# Side-chain swaps in an antibody Fv modelled against L-rhamnose mutarotase

The target was L-rhamnose mutarotase from an unclassified Metasolibacillus.

Target sequence: MKRVASTIQLSKENYEEYKKLHSEVWPEVLQMIKECNIQNYSIYYSNGQLFSYFEYTGTDYQKDMEKMAQDSATQKWWEICKPLQTPYETRKSEEWWLEMEELFYLK

Starting Fv, with heavy (HC) and light (LC) chains each numbered sequentially: VH: EVQLVESGGGLVQPGGSLRLSCAASGFTFSAYYMNWVRQAPGKGLEWVANISPPGSFKYYVDSVRGRFTISRDNAKNSLYLQMNSLRAEDTAVYYCARNRLVMFQGISRYLEYWGQGTLVTVSS VL: DIQMTQSPSTLSASVGDRVTITCRASQSIRDALAWYQQKPRKAPKLLIYKADTLKSGVPSRFSGSGSGTEFTLTISSLQPDDFATYYCQQSESTLLTFGGGTKVEIK

Folding the sequences together gives this model.
């Protein structure tokens, strides 16, 4: 099992729209997340920042993430969500969300 | 096999218009950012425009903004560049180029595959 | 716009020589730097991305280094196939920019 935590900025002005979108996530997007072996996927907001967490239970993370990226519904969903977000300058190239280092885990 | 084939280049007078096409095959076209890059004879490379996988976001170099329009038809696996109000300085070989795969909301702006180009000549 | 300055513009070398090409950015681009090879009347080919990562199939005599504003491409032992023009490109900004190119010629 792989655990992934990430962060990105979200301004106050965009908060209500982002929150509404995520109360009504498209069924096709939800289905693709499940097909890519992602579970316990949650997103949190505080002080202009989004935090996400999910668990990956598959056998080939790169292959599943490539499958997700090739899904047309997912691509359209990302085009709606990304303009609301502001990525951190410290992210790696090719990242949108900044991946966080796991410092502690208790099973 | 990834293939990108440009067409629609030719000779056109200043102020004229031309539409370039790029036919894509061998990959899931709708998943990729696509670009136009040009090279004037004997000169370096200049990025011209790109377009997001669904086609909603379009970006242009300043010198072509307002004159050129990038578009795509994902059902036809085709990328287009509509060039209006052409100028002599637009004379170049125009390349179609594909970004590396966009993964989990990621953005890759590295041009992994290129077509062989189509020549546009703007001359009276 | 992020300006990319490449040096030298032309370089004469013999087979077996170690060749170094420099690229400088007008502001920090982190590791978001690519190197391309172009032969006469051919399309460019991607050699290196993320400053130091070789694309699959690129010979190991090619290497890249640098971060921030200063980057180098090195060919450890020049081969006949390596006589070409090399371009750097920043991928940090949505508005992509290339260096002016370095033509590597046979001495």
């Amino acid at each position: 099992m792989k655990r992934v935590a990430s962060t990105i900025q979200l301004s106050k002005e965009n908060y209500e729209e982002y929150k509404k979108l995520h109360s009504e996530v498209w069924p096709e997007v939800l289905q693709m997340i499940k097909e890519c072996n992602i579970q316990n996927y949650s997103i949190y907001y505080s002080n202009g920042q989004l935090f996400s967490y999910f668990e990956y239970t598959g056998t080939d993370y790169q292959k599943d993430m490539e499958k997700m990226a090739q899904d047309s519904a997912t691509q359209k969903w990302w085009e709606i969500c990304k303009p609301l977000q502001t990525p951190y300058e410290t992210r790696k190239s090719e990242e949108w969300w900044l991946e966080m280092e796991e410092l502690f885990y208790l099973k | 096999e990834v293939q990108l084939v440009e067409s629609g280049g030719g000779l056109v007078q200043p102020g004229g218009s031309l539409r370039l096409s790029c036919a894509a095959s061998g990959f899931t076209f709708s998943a990729y950012y696509m670009n136009w890059v040009r090279q004037a004879p004997g000169k370096g490379l200049e990025w011209v425009a790109n377009i997001s996988p669904p086609g909603s976001f379009k970006y242009y170099v300043d010198s072509v903004r307002g004159r050129f329009t990038i578009s795509r038809d994902n059902a036809k696996n085709s990328l287009y560049l509509q060039m209006n109000s052409l100028r002599a300085e637009d004379t170049a070989v125009y390349y179609c180029a594909r970004n590396r795969l966009v993964m989990f909301q990621g953005i890759s702006r590295y041009l992994e595959y290129w077509g062989q180009g189509t020549l546009v000549t703007v001359s009276s | 716009d992020i300006q990319m300055t490449q040096s030298p513009s032309t370089l004469s070398a013999s087979v077996g020589d170690r060749v170094t090409i420099t690229c400088r950015a007008s502001q920090s681009i982190r590791d978001a730097l690519a190197w391309y090879q172009q032969k006469p009347r051919k399309a460019p080919k991607l050699l290196i991305y993320k400053a130091d990562t070789l694309k699959s199939g690129v010979p190991s005599r090619f290497s890249g280094s640098g971060s921030g504003t200063e980057f180098t491409l090195t060919i450890s032992s020049l081969q006949p196939d390596d006589f070409a023009t090399y371009y750097c490109q920043q991928s940090e900004s949505t508005l992509l920019t290339f260096g002016g190119g370095t033509k590597v010629e046979i001495k």

All structures and binding outcomes below were computed, and none was measured.

## CDR-H3 beside the target's E94 loop

Round 1 introduced HC G106->K, replacing a glycine that only grazed target K82, E94, E95 and W96. Regarding the target, this variant was predicted to be a far better binder than the starting design, and it was carried forward. The lysine packed against target E94 and hydrogen-bonded through its backbone to target K82. Nearby, HC F104 gained target Y41 and W78, and HC Q105 bonded to target S6. A long, positive side chain probably suited this acidic patch and helped seat the loop.

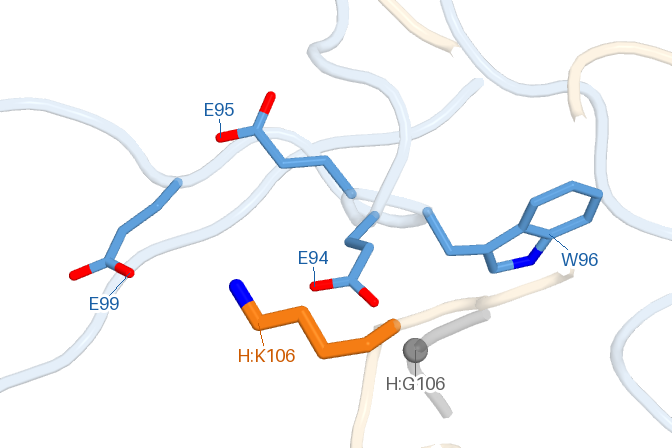
HC G106->K is shown with target E94, E95, W96 and E99, with the old side chain in gray, the new one in orange and target residues in blue. Here and below, any dashes link polar atoms that lie close in one sampled model; a bond that most other predictions lack is treated as absent in the text.

## Loops facing the target's helices and R91

Round 2 combined HC P54->Y/LC R30->Q. The proline had rested on target K76 and E79, while the arginine had bonded to the backbone of target R91, close to its like charge. The computed verdict was improved binding, and both swaps were kept. HC Y54 also reached target Q75, and the backbone of HC 54–56 now bonded to target E79. LC Q30 retained the bond to R91 and packed on target K92. Replacing proline frees a backbone NH, and glutamine avoids charge repulsion, so either swap could have helped.

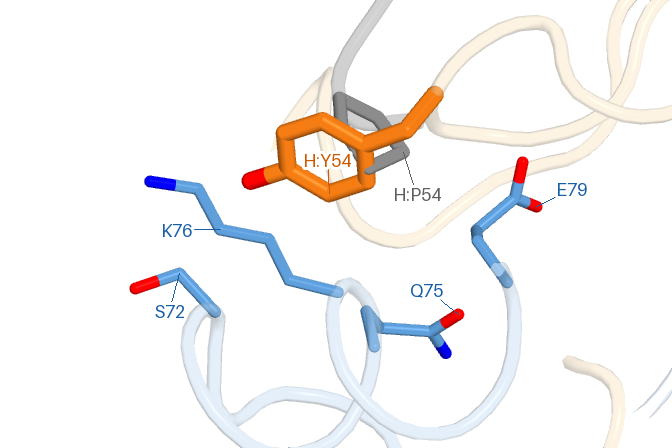
HC P54->Y is shown with target S72, Q75, K76 and E79.

Round 3 tested HC F57->M/HC M103->H, where the phenylalanine had lain against target K82 and P83 and the methionine against target M65 and E66. Once these were introduced, the modelled interaction weakened. HC M57 touched target E79 and P83, and HC H103 kept only E66. Losing the nonpolar contact with M65 may have mattered, although the swaps were not separated.

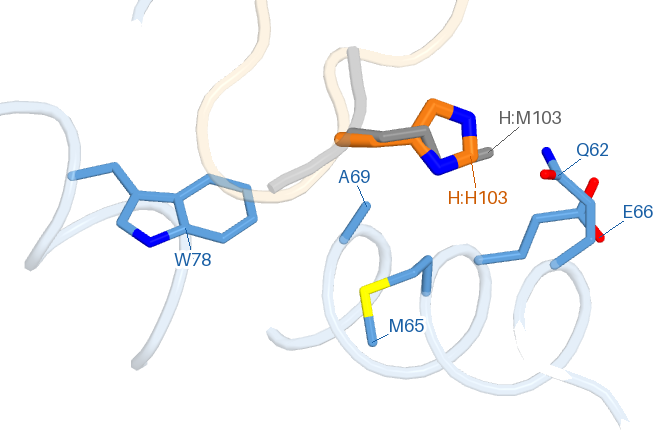
HC M103->H is shown with target Q62, M65, E66, A69 and W78.

In round 4, HC Y32->I/HC V102->P replaced a tyrosine bonded to target Q70 and a valine that brushed target A69, Q75, W78 and K82. Relative to the best design so far, the pair made the predicted interaction weaker. The isoleucine made no lasting contact, the proline remained marginal, and HC A31 lost its backbone bond to Q75. The missing hydroxyl or a stiffer CDR-H3 could have been responsible.

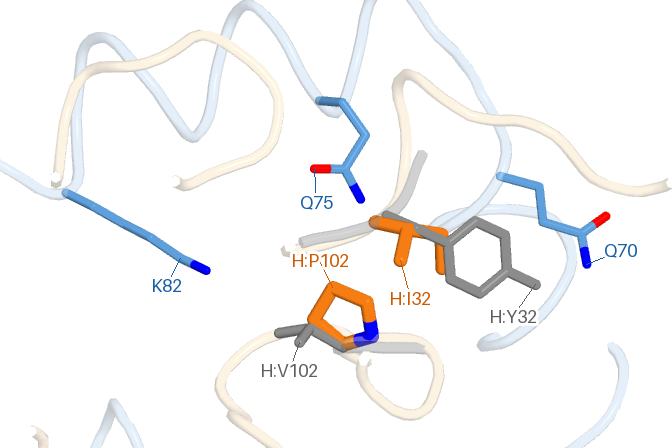
HC Y32->I/HC V102->P is shown with target Q70, Q75 and K82.

Round 5 paired HC G55->S/LC Q30->Y. The glycine backbone had bonded to target E79, and the glutamine had engaged target R91 and K92. Our calculations indicated that the pair disfavored complex formation. HC S55 scarcely reached E79, and LC Y30 bonded to the backbone of target E89 instead. Both contacts established in round 2 were thus disturbed, and either loss might explain the decline.

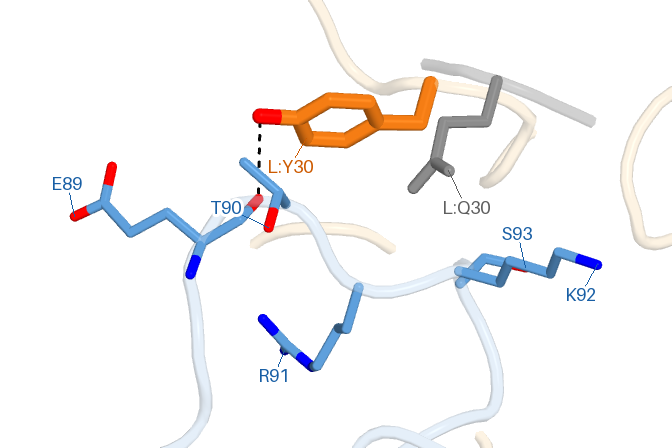
LC Q30->Y is shown with target E89, R91, K92 and S93.

Round 6 made HC Y33->R/HC S56->K. The tyrosine had only skimmed target K82, whereas the serine had bonded to both the side chain and backbone of target E79. The pair rendered the modelled binder less sticky toward the target. HC R33 found no steady partner, and HC K56 kept packing and a backbone bond to E79 but formed no salt bridge. Positive charge apparently did not substitute for a well-placed hydroxyl, though either swap could have contributed.

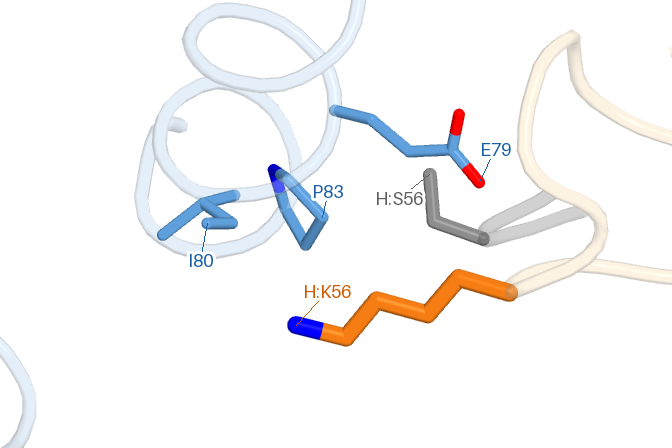
HC S56->K is shown with target E79, I80 and P83.

Round 7 tried HC F57->Y/LC A32->M, changing the ring on target K82 and P83 and an alanine just within reach of target S93. This variant was predicted to be a worse binder than the best design so far. HC Y57 bonded to the backbone of target E79, and LC M32 packed on S93. However, HC S56 lost its own bond to that backbone and HC Y32 released target Q70, so the new contacts may have come at the expense of existing ones.

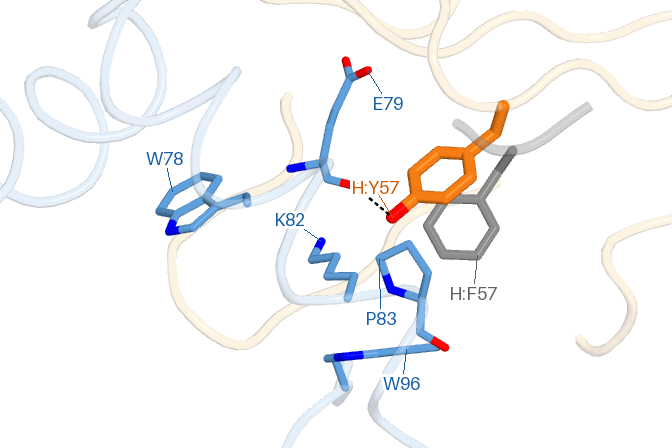
HC F57->Y is shown with target W78, E79, K82, P83 and W96.

## The tip of CDR-H3

Round 8 examined HC K106->P. In the best design so far, this lysine packed on target E94 and formed a salt bridge with target E99. The computed verdict was greatly reduced binding. Proline still touched E94, but the salt bridge was gone, HC F104 lost target Y41 and F54, and HC Q105 lost target S6. Besides removing the charge, proline probably distorted the loop that positioned these neighbors.

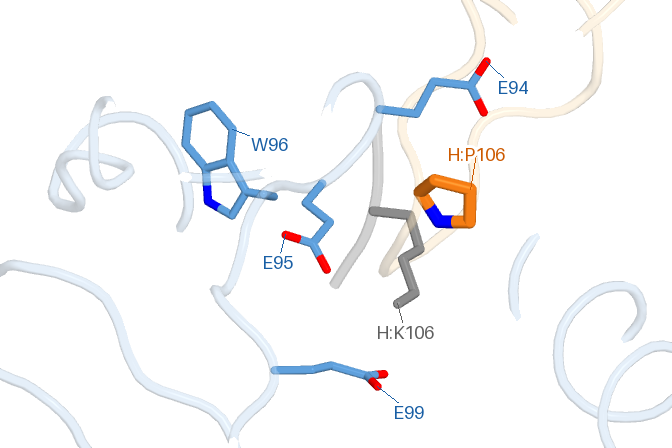
HC K106->P is shown with target E94, E95, W96 and E99.

Round 9 replaced the same lysine, with its contacts to target E94 and E99, through HC K106->R. With this swap in place, the predicted interaction persisted essentially unaltered, and lysine was retained. Arginine packed on E94 and formed its salt bridge there instead. The position appeared to need a long, positive side chain more than a particular glutamate partner.

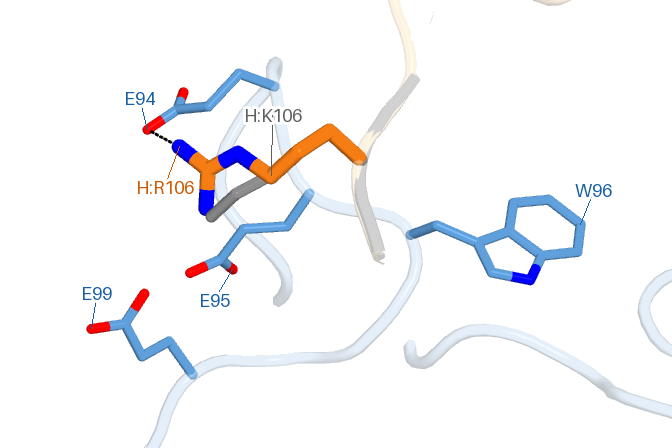
HC K106->R is shown with target E94, E95, W96 and E99.

In round 10, HC I107->V shortened a residue that packed on target E94 and W96 and paired with E94 backbone to backbone. The swap made the modelled interaction neither clearly stronger nor weaker and was not adopted. Valine lost W96 but preserved both contacts with E94, suggesting that the extra carbon contributed little.

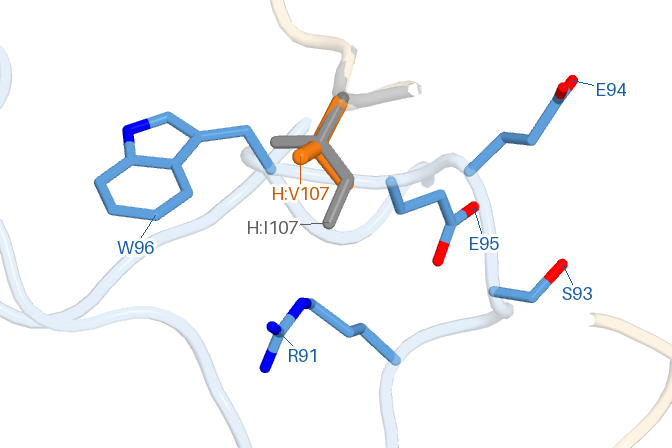
HC I107->V is shown with target R91, S93, E94, E95 and W96.

Round 11 introduced HC Q105->F/HC K106->F. The glutamine had bonded to target S6 and S52, packed on target W97 and paired with the backbone of target W96 and W97; the lysine had engaged target E94 and E99. Our calculations indicated that the pair strongly disfavored complex formation. Backbone pairing survived, with HC F105 against target S6, F54 and W97 and HC F106 against E94 and E95. Aromatic packing seemingly could not compensate for the combined loss of serine hydrogen bonds and the salt bridge.

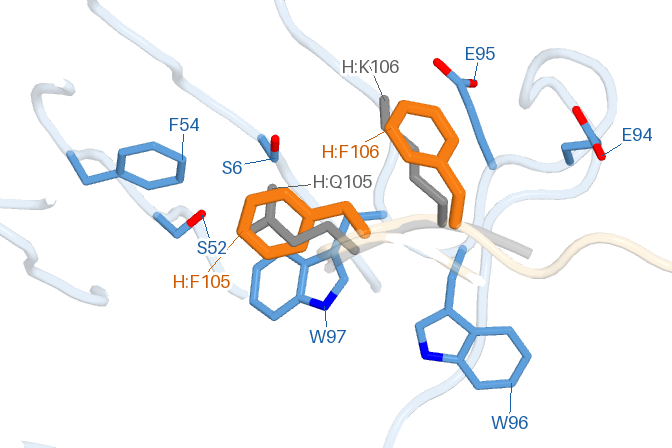
HC Q105->F/HC K106->F is shown with target S6, S52, F54, E94, E95, W96 and W97.

## Contacts across CDR-L1, CDR-H2 and CDR-H3

Round 12 tested LC D31->S at an aspartate bonded to target S93. The swap left the modelled binder about as sticky as before, and aspartate stayed. Serine hardly reached S93, so that bond was probably worth little, as is common where water can compete.

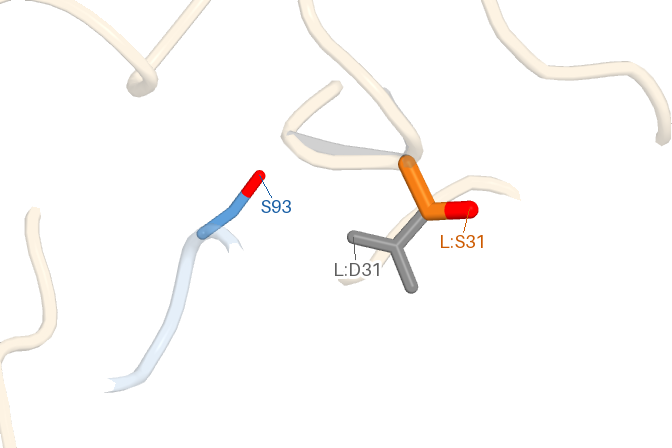
LC D31->S is shown with target S93.

Round 13 combined HC S56->N/LC A32->T, altering the serine bonded to target E79 and the alanine near target S93. The variant was predicted to bind worse than the best design so far. LC T32 packed on S93, but HC N56 merely rested on E79, and HC G55 also lost its bond there. As in round 6, disruption around E79 was a plausible cause, though it was not isolated.

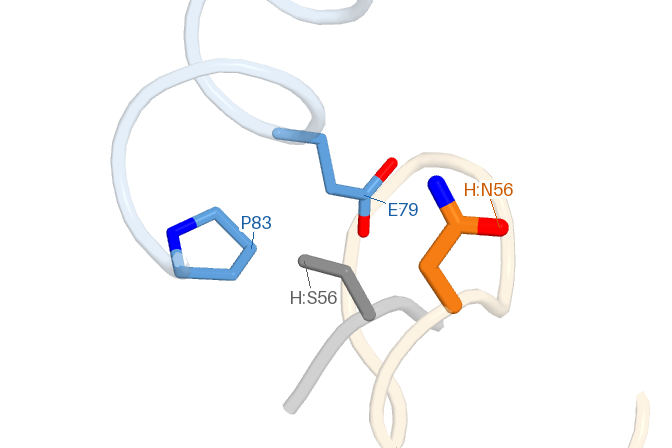
HC S56->N is shown with target E79 and P83.

Round 14 made HC S52->T/HC Q105->A. The serine had bonded to target E79, and the glutamine had engaged target S6, S52, W96 and W97. The computed verdict was sharply reduced binding. HC T52 kept its bond and added packing, while HC A105 retained only backbone pairing; HC A31 and HC Y32 also lost target Q70. Together with round 11, this pointed to the glutamine side chain as important, although it was never changed alone.

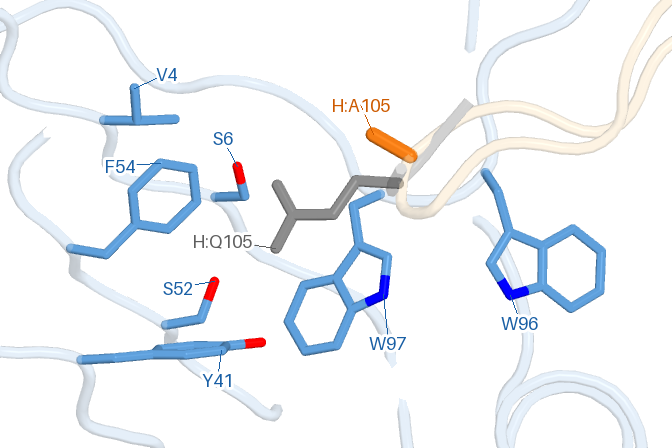
HC Q105->A is shown with target V4, S6, Y41, S52, F54, W96 and W97.

In round 15, HC F57->D removed the ring lying on target K82 and P83. The predicted interaction remained about the same, and the swap was not kept. Aspartate made only glancing contact with target E79 and P83. The ring therefore seemed dispensable, which hinted that the declines in rounds 3 and 7 arose from the accompanying swaps or from disturbing neighbors.

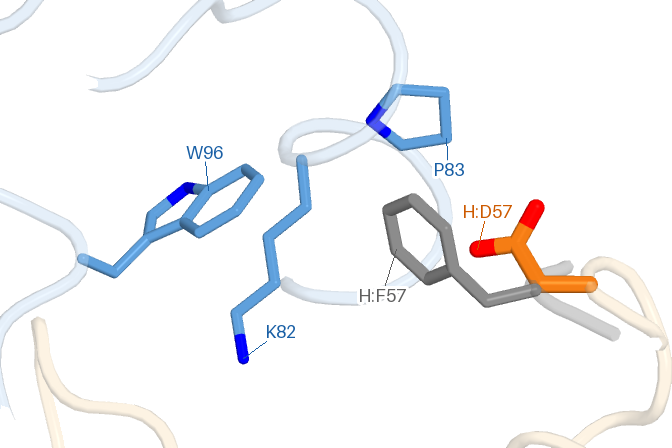
HC F57->D is shown with target K82, P83 and W96.

Round 16 tried HC F104->S at a ring enclosed by target Y41, F54, M65, M68 and W78. Relative to the best design so far, this made the modelled interaction weaker. Serine touched only W78, and HC Q105 lost its bond to target S52. A small polar residue most likely left this hydrophobic pocket underfilled.

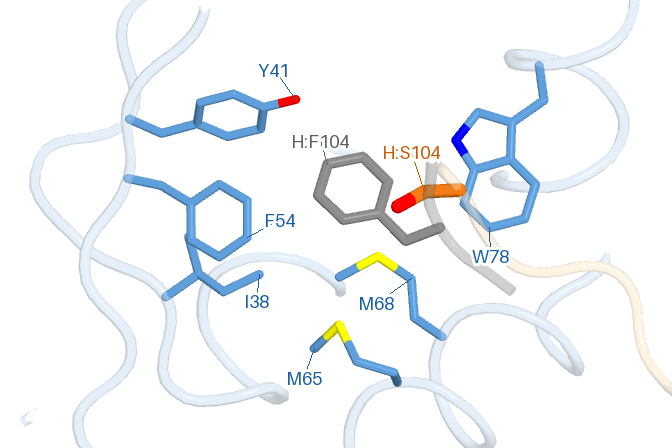
HC F104->S is shown with target I38, Y41, F54, M65, M68 and W78.

Round 17 introduced HC G55->P, where the glycine backbone had bonded to target E79. Our calculations indicated that the swap disfavored complex formation. Proline, which has no backbone NH, hardly contacted E79, and HC Y54 and HC S56 also lost contacts. Because serine had lost the same bond in round 5, this turn probably relied on a shape that glycine adopts most easily.

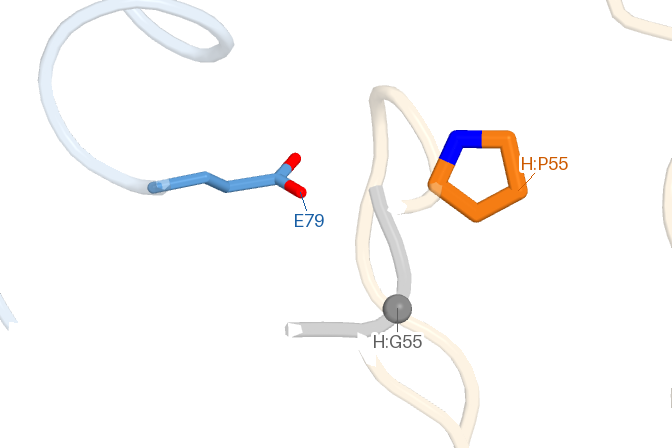
HC G55->P is shown with target E79.

## What the predictions favor

The best design overall came from round 2 and carried HC G106->K/HC P54->Y/LC R30->Q. It had a confidently modelled interface and was predicted to bind far better than the starting Fv.

Final sequence: VH: EVQLVESGGGLVQPGGSLRLSCAASGFTFSAYYMNWVRQAPGKGLEWVANISPYGSFKYYVDSVRGRFTISRDNAKNSLYLQMNSLRAEDTAVYYCARNRLVMFQKISRYLEYWGQGTLVTVSS VL: DIQMTQSPSTLSASVGDRVTITCRASQSIQDALAWYQQKPRKAPKLLIYKADTLKSGVPSRFSGSGSGTEFTLTISSLQPDDFATYYCQQSESTLLTFGGGTKVEIK

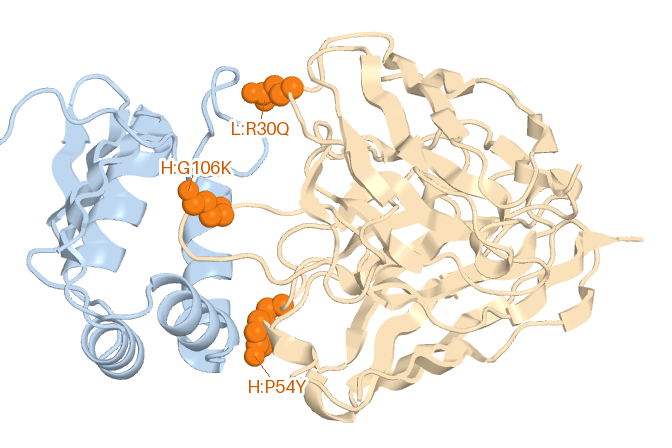
The whole final complex is shown with the target in pale blue, the binder in pale orange and the side chains that differ from the start as orange spheres.

The predictions placed the core of the interface at the tip of CDR-H3. They favored a large hydrophobic ring at HC 104 for the pocket around target Y41, F54 and W78, glutamine at HC 105 for target S6 and S52, and lysine or arginine at HC 106 beside target E94 and E99. Isoleucine and valine served about equally at HC 107.

Around target E79, they favored glycine at HC 55 and, on evidence from paired swaps, tyrosine at HC 54 and serine at HC 56. Paired swaps likewise supported HC Y32 for target Q70, HC M103 for target M65 and neutral LC Q30 beside target R91. HC 57 and LC 31 each tolerated a smaller polar residue.

The models argued against proline at HC 55 or HC 106, against emptying the hydrophobic pocket, and against trading the hydrogen bonds and charge of HC 105–106 for aromatic bulk.